User: The target is the FAD assembly factor SdhE from Pseudomonadota.

Target sequence: MVKGEGCEADRLRRLRWRCRRGLLELDLWLARFADNGLETLSDEERGNFEALLEEADADLLAWLEGRMPAPEDHAHMLGLIRTVG

Starting antibody Fv, with HC and LC each numbered sequentially: VH: QVQLVQSGAEVKKPGASVKVSCRASGYTFTDYHISWVRQAPGQGLEWMGWIFPFKGTTDYSQKLQGRVTMTTDTSTNTVYMELRTLQSDDTAVYYCARAVYLRDGNSYTLTLGVWGQGTTVTVSS VL: DVVMTQSPLSLPVTLGQPASISCRSSQSLLDSNGSTYLNWFQQGPGQSPRRLIYKVSNRASGVPDRFSGSGSGTDFTLKISRVEAEDVGVYYCMQFNKLRATFGGGTKVEIK

The two are predicted to dock like this:
Amino acid sequence: MVKGEGCEADRLRRLRWRCRRGLLELDLWLARFADNGLETLSDEERGNFEALLEEADADLLAWLEGRMPAPEDHAHMLGLIRTVG
Amino acid sequence: QVQLVQSGAEVKKPGASVKVSCRASGYTFTDYHISWVRQAPGQGLEWMGWIFPFKGTTDYSQKLQGRVTMTTDTSTNTVYMELRTLQSDDTAVYYCARAVYLRDGNSYTLTLGVWGQGTTVTVSS
Amino acid sequence: DVVMTQSPLSLPVTLGQPASISCRSSQSLLDSNGSTYLNWFQQGPGQSPRRLIYKVSNRASGVPDRFSGSGSGTDFTLKISRVEAEDVGVYYCMQFNKLRATFGGGTKVEIK
């Protein structure tokens, strides 16, 4: 179905917008990933990324920087953000 | 399966240094913290610190700050713990262990999951 | 740093009888998220420690149901309902709040 491409573009645009959190260091991590990794995610990985973005900004940053271990259900996605972004 | 395999036993003289390795397998090495814990003969467990392999970020116990250095080699999935200026009371079995942070409903728990087999370091004159 | 105090230091037990190990922390282990990162480890003779209980009362995979953990705040207990020969060893409580672990002094369980 041709509409899948338009819906995918809209979904990616909304995800890029959700990557702007208003916290400078976190925004740098997420912007880099949005530019370099977001379009490479599988459908499952994209769902995992959407779930990750529901977490608090302070938690996201602490996990990305390694100040705290990431929860197991987020560990893979956070690893992708670190390595691809 | 997650596995941590440590280097062999070491005998050192006071004032020397020791570097113990811990090779990880069965998971994405850079995604998890590794803690080091030691145990002197007939004594309990003493936490030494942790390293996060992605960028080599560390935190050390106050007692050992200045004498311990932890590093990684991501090409071999290996963590190293180096303890300098050894004294006889540094004689111990040294363990590496992987930290895990588990979601349990709406809360989290932090624990040490898999442990290495231990490395005996003996410091004697 | 949080100090963890275990009692007793030595616990001789007759096979088939219960055992109870106490662990006290110098300050409350309840963090702001409502979690308590209190763990119990078992170490058999000549072996590495292994995880027994996490989050106060959750048994790790492969741990028999004769082991149970309880407690809150500053006071925690590990119970073995019926001690078996394989349970000999040293048991440690550990707090792991903010990724900075401290261990109790250990309790040696042995068959008398």

Model: All structures and binding changes here are a computational model's predictions, not measurements.

User: What's the effect of HC H33->W on predicted binding?

Model: Negative. HC H33, in CDR-H1, hydrogen-bonds to the backbone of target G66 and rests against G66 and P69. Tryptophan is bulkier and may not fit these surroundings, but the variant has no reliable pose to confirm that. The starting design remains the current lead.

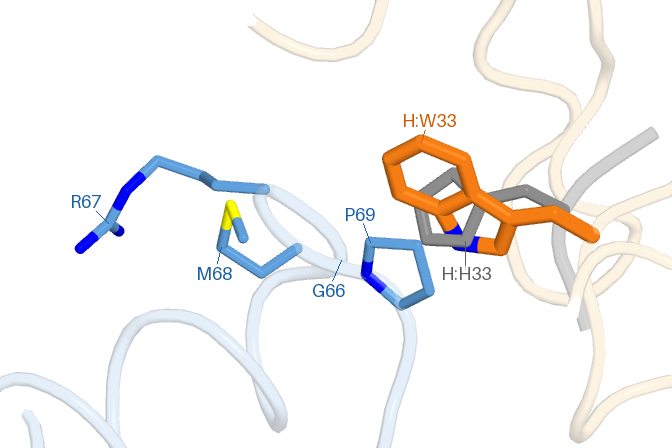
HC H33->W beside target G66, R67, M68 and P69, with the old side chain gray, the new one orange and the target blue. Only one of the repeated predictions is pictured each time, with dashes for its possible hydrogen bonds; only those that persist from model to model count as bonds in the text.

User: How does HC T30->Y with HC Y101->D stack up against the current lead?

Model: Far behind it in predicted binding. HC T30 only grazes target R82, while HC Y101, in CDR-H3, covers target P69, A70 and P71 and makes a backbone-to-backbone hydrogen bond with E72. Aspartate would put a negative charge near that glutamate, but the pose is uncertain and either mutation could be responsible.

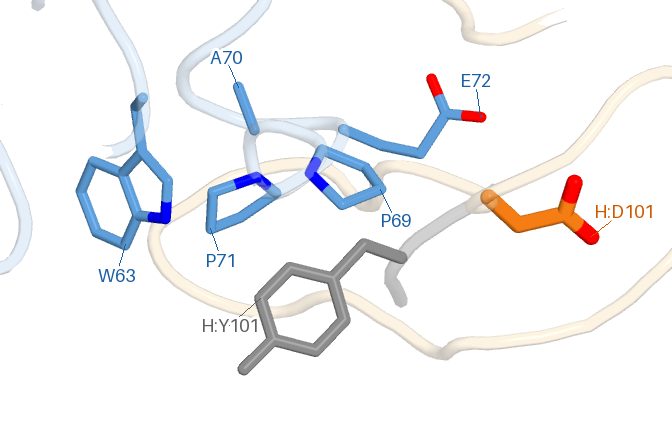
HC Y101->D, overlaid on the earlier design's pose, near target P69, A70, P71 and E72.

User: Should I worry about HC Y101->W with LC L99->G?

Model: Yes, binding is predicted to worsen. HC Y101 and LC L99, in CDR-L3, both touch target P69. Enlarging one and stripping the other's side chain could spoil the fit around that proline, though the model cannot place the variant with confidence.

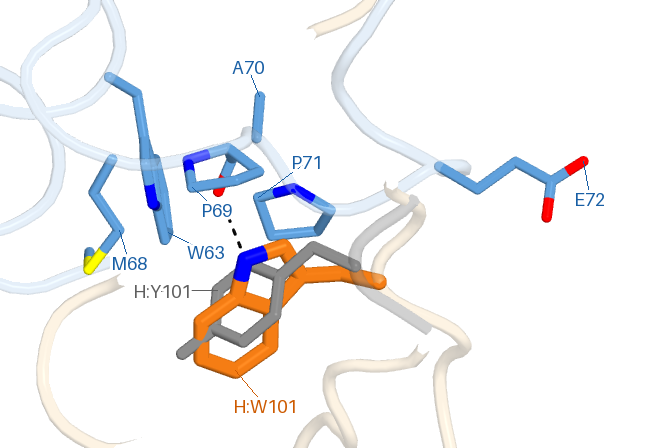
HC Y101->W near target W63 and the M68 to E72 stretch.

User: Which direction does binding move with HC F52->L and HC R98->L?

Model: Sharply downward, by prediction. HC F52, in CDR-H2, lies against target E65, G66 and R82, and HC R98, in CDR-H3, forms a salt bridge with target E72. Leucine supplies neither a flat ring nor a charge, so both losses may matter. No dependable pose emerges.

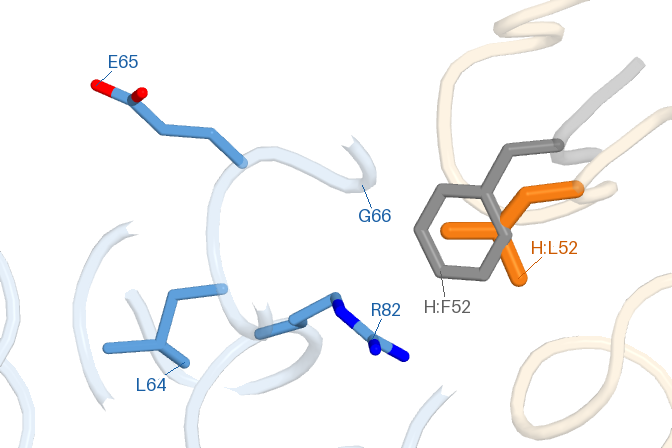
HC F52->L near target L64, E65, G66 and R82.

User: Evaluate the effect of HC D31->H with HC V100->H on affinity.

Model: Predicted affinity decreases greatly. HC D31 forms a salt bridge with target R82, and HC V100 just brushes target E72. Histidine cannot replace aspartate's negative charge, a plausible cause, but the new contacts are unresolved and the second mutation may contribute.

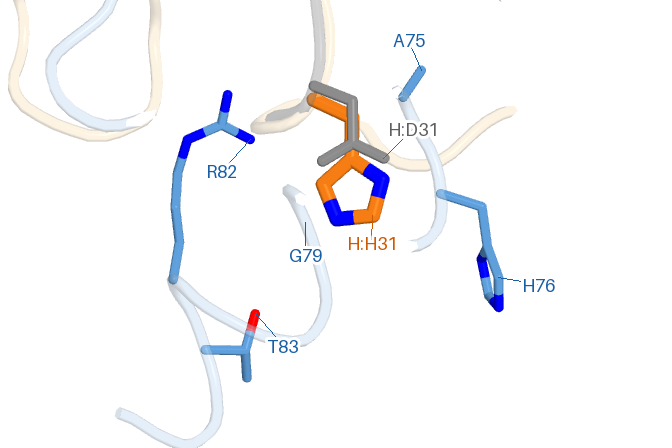
HC D31->H near target A75, H76, G79, R82 and T83.

User: What does HC A99->I with LC N33->K do to binding?

Model: The predicted effect is positive. Neither original residue has a consistent target contact. Now HC I99, in CDR-H3, reaches target P69, and LC K33, in CDR-L1, forms a salt bridge with target D59. A larger nonpolar side chain suits the proline ring, and a long cationic one suits the aspartate. Their shares of the gain can't be separated, and both carry forward in the new lead.

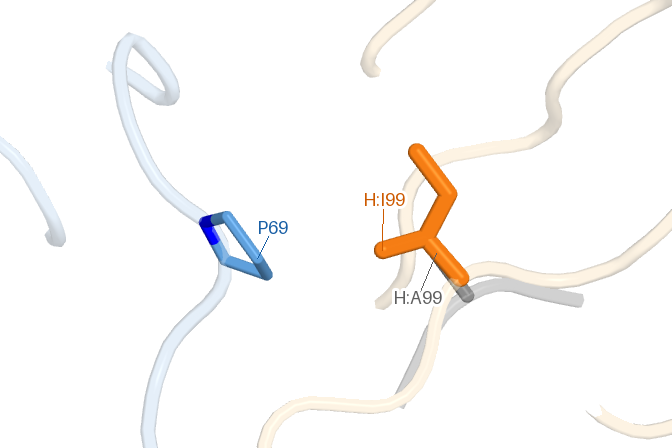
HC A99->I beside target P69.

User: How does HC T30->I with HC F52->Y compare with the current lead?

Model: It falls far behind in predicted binding. HC T30 is marginal to target R82, whereas HC F52 meets E65, G66 and R82. Tyrosine's extra hydroxyl may be hard to accommodate there, but with two mutations and no trustworthy pose, that is only an inference.

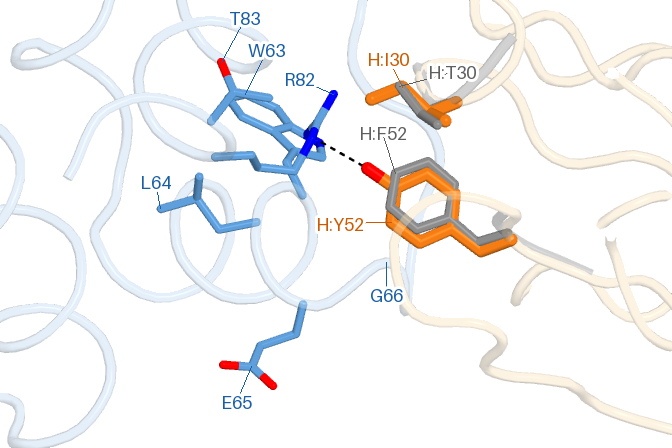
HC F52->Y and HC T30->I near target E65, G66, R82 and T83.

User: Is HC F54->K with LC L99->V a risk to binding?

Model: Yes, binding is predicted to worsen severely. HC F54, in CDR-H2, sits against target W29 and R82, and LC L99 touches target M68 and P69 in the current lead. Lysine could repel R82, and the shorter valine may lose its reach. The modelled pose is too uncertain to check either idea.

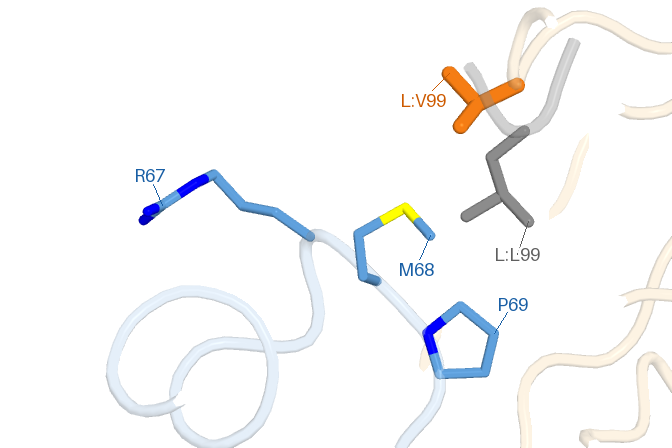
LC L99->V, overlaid on the earlier design's pose, near target R67, M68 and P69.

User: Which way does binding go with HC F52->S and HC Y101->I?

Model: Steeply downward in the model, with no settled pose. The variant loses the ring against target E65, G66 and R82 and the ring over target P69 to P71. Serine is probably too small to cover the first patch, and branched isoleucine may fit the second poorly.

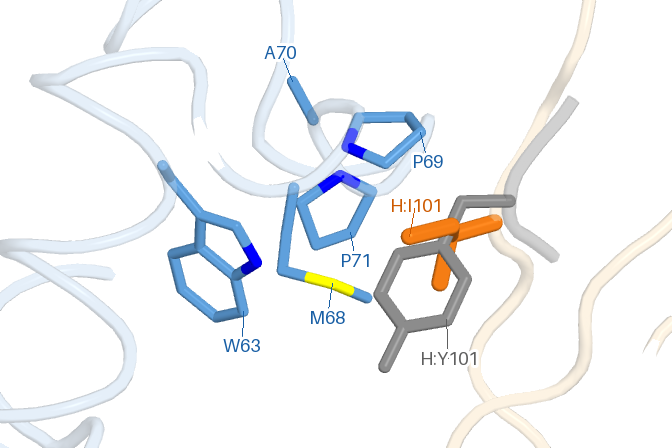
HC Y101->I near target W63, M68, P69, A70 and P71.

User: Assess HC Y32->D with HC I99->M for affinity.

Model: Computed affinity drops a long way. HC Y32 leans on target E72 and hydrogen-bonds to it, while HC I99 touches target P69. Aspartate could turn that hydrogen bond into charge repulsion, and methionine is floppier than isoleucine. The variant's placement is unreliable, so neither can be singled out.

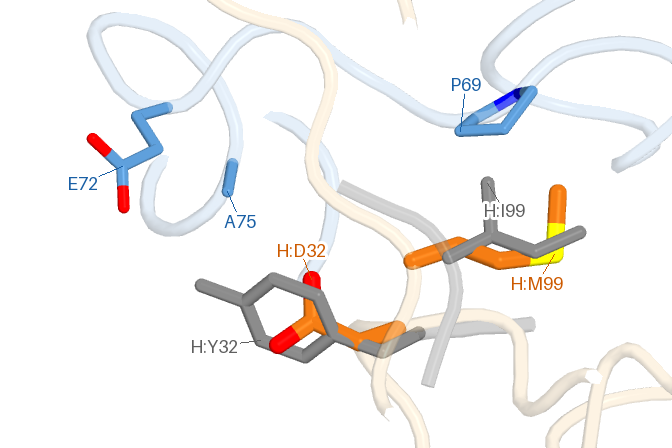
HC Y32->D and HC I99->M near target P69, E72 and A75.

User: What's the effect of HC R103->Y?

Model: Negative for predicted binding. HC R103, in CDR-H3, forms salt bridges with target E55 and D73 and a hydrogen bond with H74. Tyrosine keeps no stable contact with the target. As the only mutation, it suggests that this acidic patch favors a positive charge.

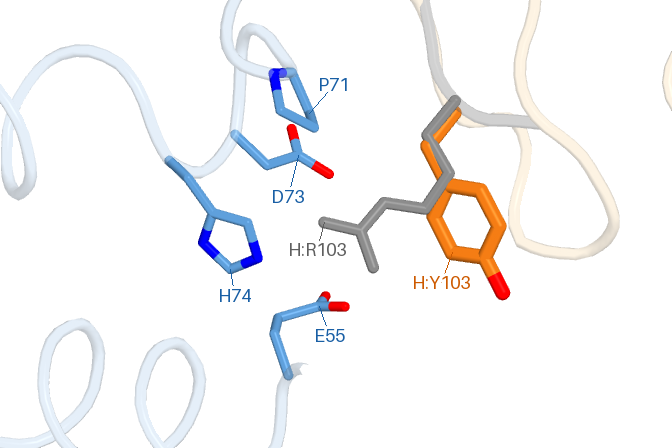
HC R103->Y near target E55, P71, D73 and H74.

User: Where does HC F52->M stand against the current lead?

Model: Behind it in predicted binding. Phenylalanine contacts target E65, G66 and R82, while methionine retains only G66. HC W50 gains a contact with target R67, but that does not make up the difference. A broad, rigid ring seems to suit this surface better than a flexible chain.

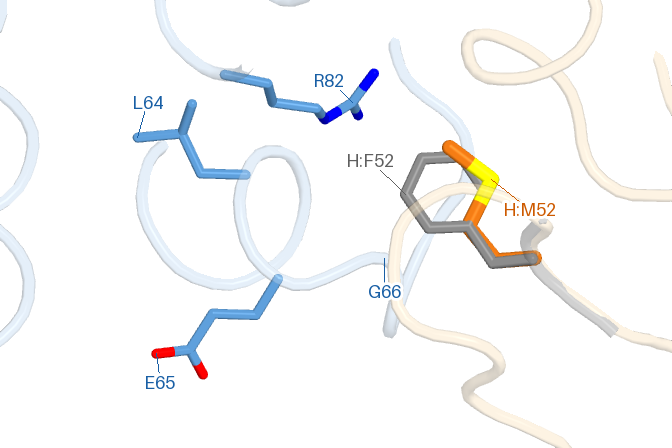
HC F52->M near target L64, E65, G66 and R82.

User: Should I be concerned about HC R98->I with HC Y108->I?

Model: Yes, binding is predicted to be far worse. In the current lead, HC R98 only skims target E72, and HC Y108, also in CDR-H3, skims target E55 and P71. Such faint contacts don't explain so large a loss. These residues may help shape the loop, but the variant gives no firm pose to judge by.

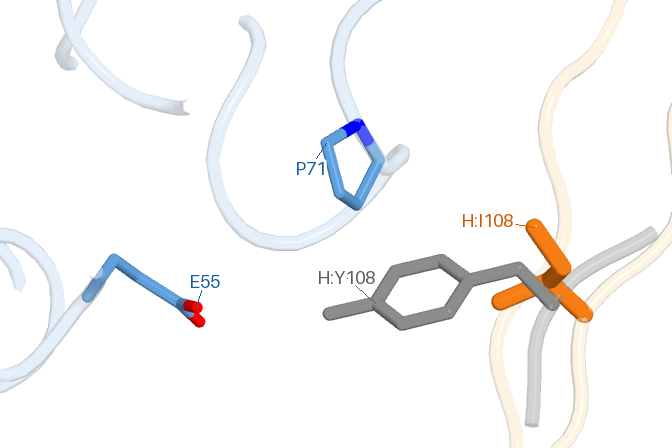
HC Y108->I near target E55 and P71.

User: Which direction do HC F52->V and HC Y108->W take binding?

Model: Far downward, according to the prediction. Valine offers much less surface to target E65, G66 and R82, while tryptophan adds bulk and removes a hydroxyl near target E55 and P71. The loss fits the other HC F52 replacements, though the pose is doubtful and HC Y108->W may share the blame.

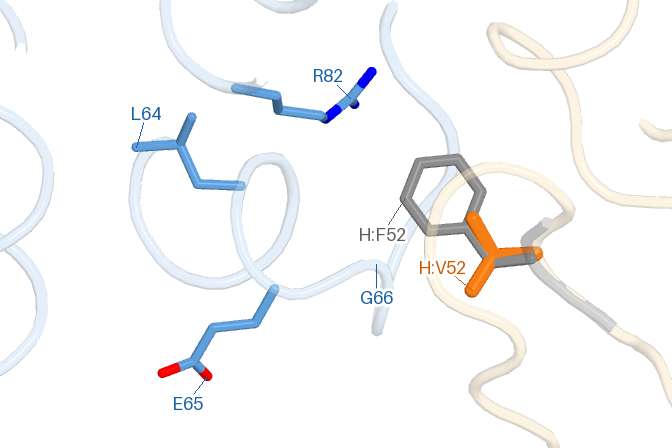
HC F52->V near target L64, E65, G66 and R82.

User: Evaluate HC H33->W, this time on the current lead.

Model: Predicted affinity increases greatly. Histidine's hydrogen bond to the backbone of target G66 goes, but tryptophan's larger ring spreads across G66, R67, M68 and P69. HC K55 also gains a hydrogen bond to the backbone of target E65, while HC F54 loses target W29 and HC R103 loses its bond to target H74.

The same mutation sets the starting design back, and the only sequence differences here are HC I99 and LC K33. Their added contacts may steady a pose in which the larger ring fits. This variant becomes the current lead.

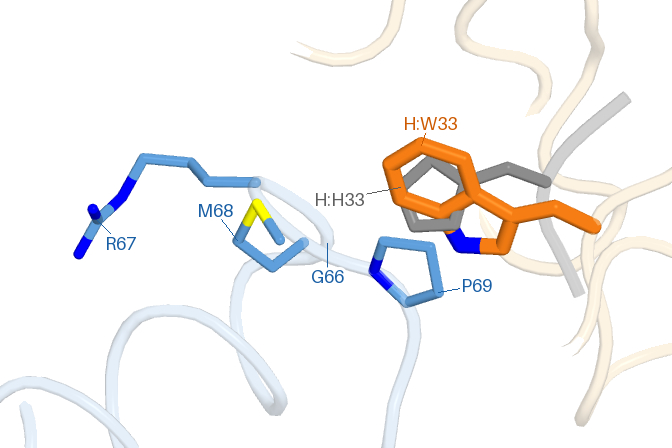
HC H33->W beside target G66, R67, M68 and P69.

User: What effect does HC W33->Y have on binding?

Model: A strongly negative one, in the model. Tyrosine is still aromatic, but its single ring probably cannot match tryptophan's coverage of target G66 through P69, and its hydroxyl may lack a partner. The complex no longer has a well-defined pose.

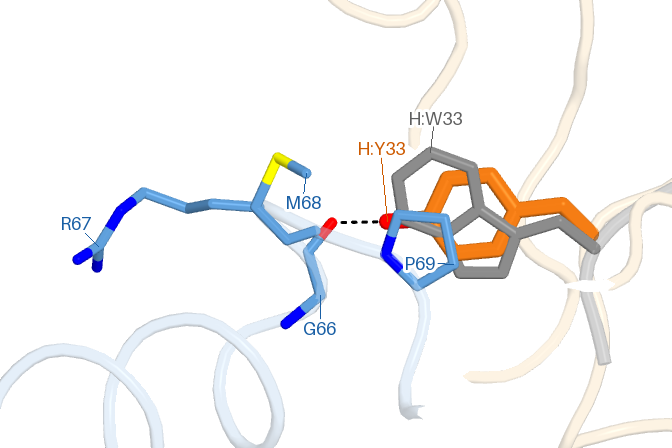
HC W33->Y beside target G66, R67, M68 and P69.

User: How does HC W33->Y together with LC L99->H stack up against the current lead?

Model: Far behind it in predicted binding, and the pose is uncertain. Besides losing tryptophan's contacts, it puts a polar ring where LC L99 meets the nonpolar target M68 and P69. HC W33->Y alone already causes a large loss, so all this shows about the histidine is that it offers no rescue.

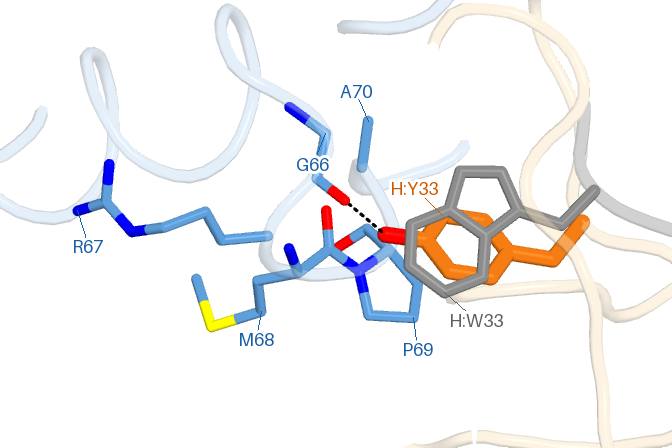
HC W33->Y near target G66, R67, M68, P69 and A70.

User: Should I worry about HC Y101->N with LC A60->S?

Model: No, binding is predicted to improve. In the current lead, HC Y101 touches target M68 through P71. Asparagine gives up M68 and A70, keeps P69, P71 and the backbone bond with E72, and adds a hydrogen bond to the backbone of P69. HC L110 picks up target M68.

A neutral amide can donate a hydrogen bond, as the side chains of aspartate and isoleucine cannot, and is much more compact than tryptophan. LC position 60, in CDR-L2, has no lasting target contact with either residue. That makes asparagine the likelier cause, though no variant isolates it. Both mutations carry forward.

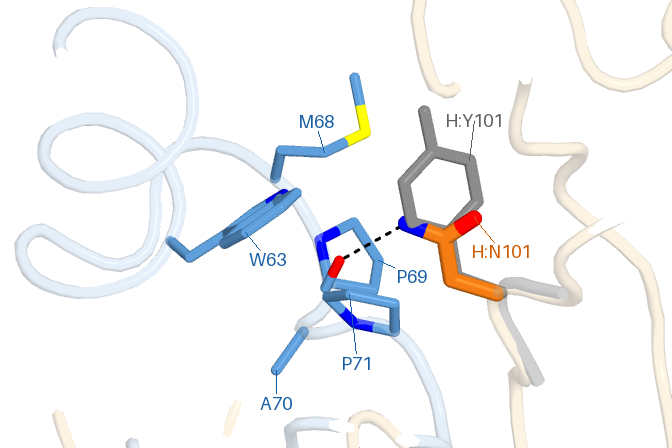
HC Y101->N near target W63, M68, P69, A70 and P71.

User: Which design is best overall, and what does this target want?

Model: That last variant is best, far ahead of the start in predicted binding and with a confidently modelled interface. It carries HC H33->W, A99->I and Y101->N, plus LC N33->K and A60->S.

Final sequence: VH: QVQLVQSGAEVKKPGASVKVSCRASGYTFTDYWISWVRQAPGQGLEWMGWIFPFKGTTDYSQKLQGRVTMTTDTSTNTVYMELRTLQSDDTAVYYCARIVNLRDGNSYTLTLGVWGQGTTVTVSS VL: DVVMTQSPLSLPVTLGQPASISCRSSQSLLDSKGSTYLNWFQQGPGQSPRRLIYKVSNRSSGVPDRFSGSGSGTDFTLKISRVEAEDVGVYYCMQFNKLRATFGGGTKVEIK

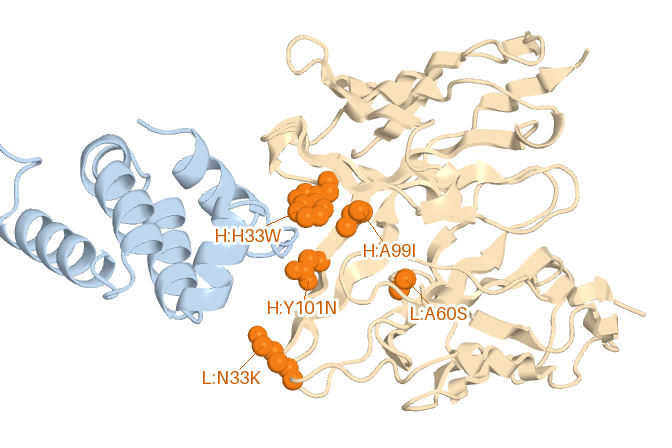
The whole final complex, with the target pale blue, the binder pale orange and side chains that differ from the start as orange spheres.

The predictions favor close, largely nonpolar coverage of the target loop from G66 to P71. HC W33 supplies a broad ring, favored once HC I99 and LC K33 are present, while HC I99, HC L110 and LC L99 gather around target M68 and P69. HC position 101 need not be aromatic, since asparagine can bond to the loop's backbone. Phenylalanine is favored over every replacement tried at HC 52, by target G66, and is retained at HC 54, by target R82 and T83.

Around that core, the predictions favor complementary charges: HC R103 with target E55 and D73, HC R98 with E72, LC K33 with D59, and HC D31 with R82. HC Y32 rests on target E72, and HC Y108 bonds to target E55 and touches W63 and P71.

The clearest things to avoid are tyrosine at HC 33 or 103 and methionine at HC 52, each tested alone. Paired mutations also caution against acids near target E72, a positive charge near R82, and removing HC D31, HC R98, HC Y108 or LC L99.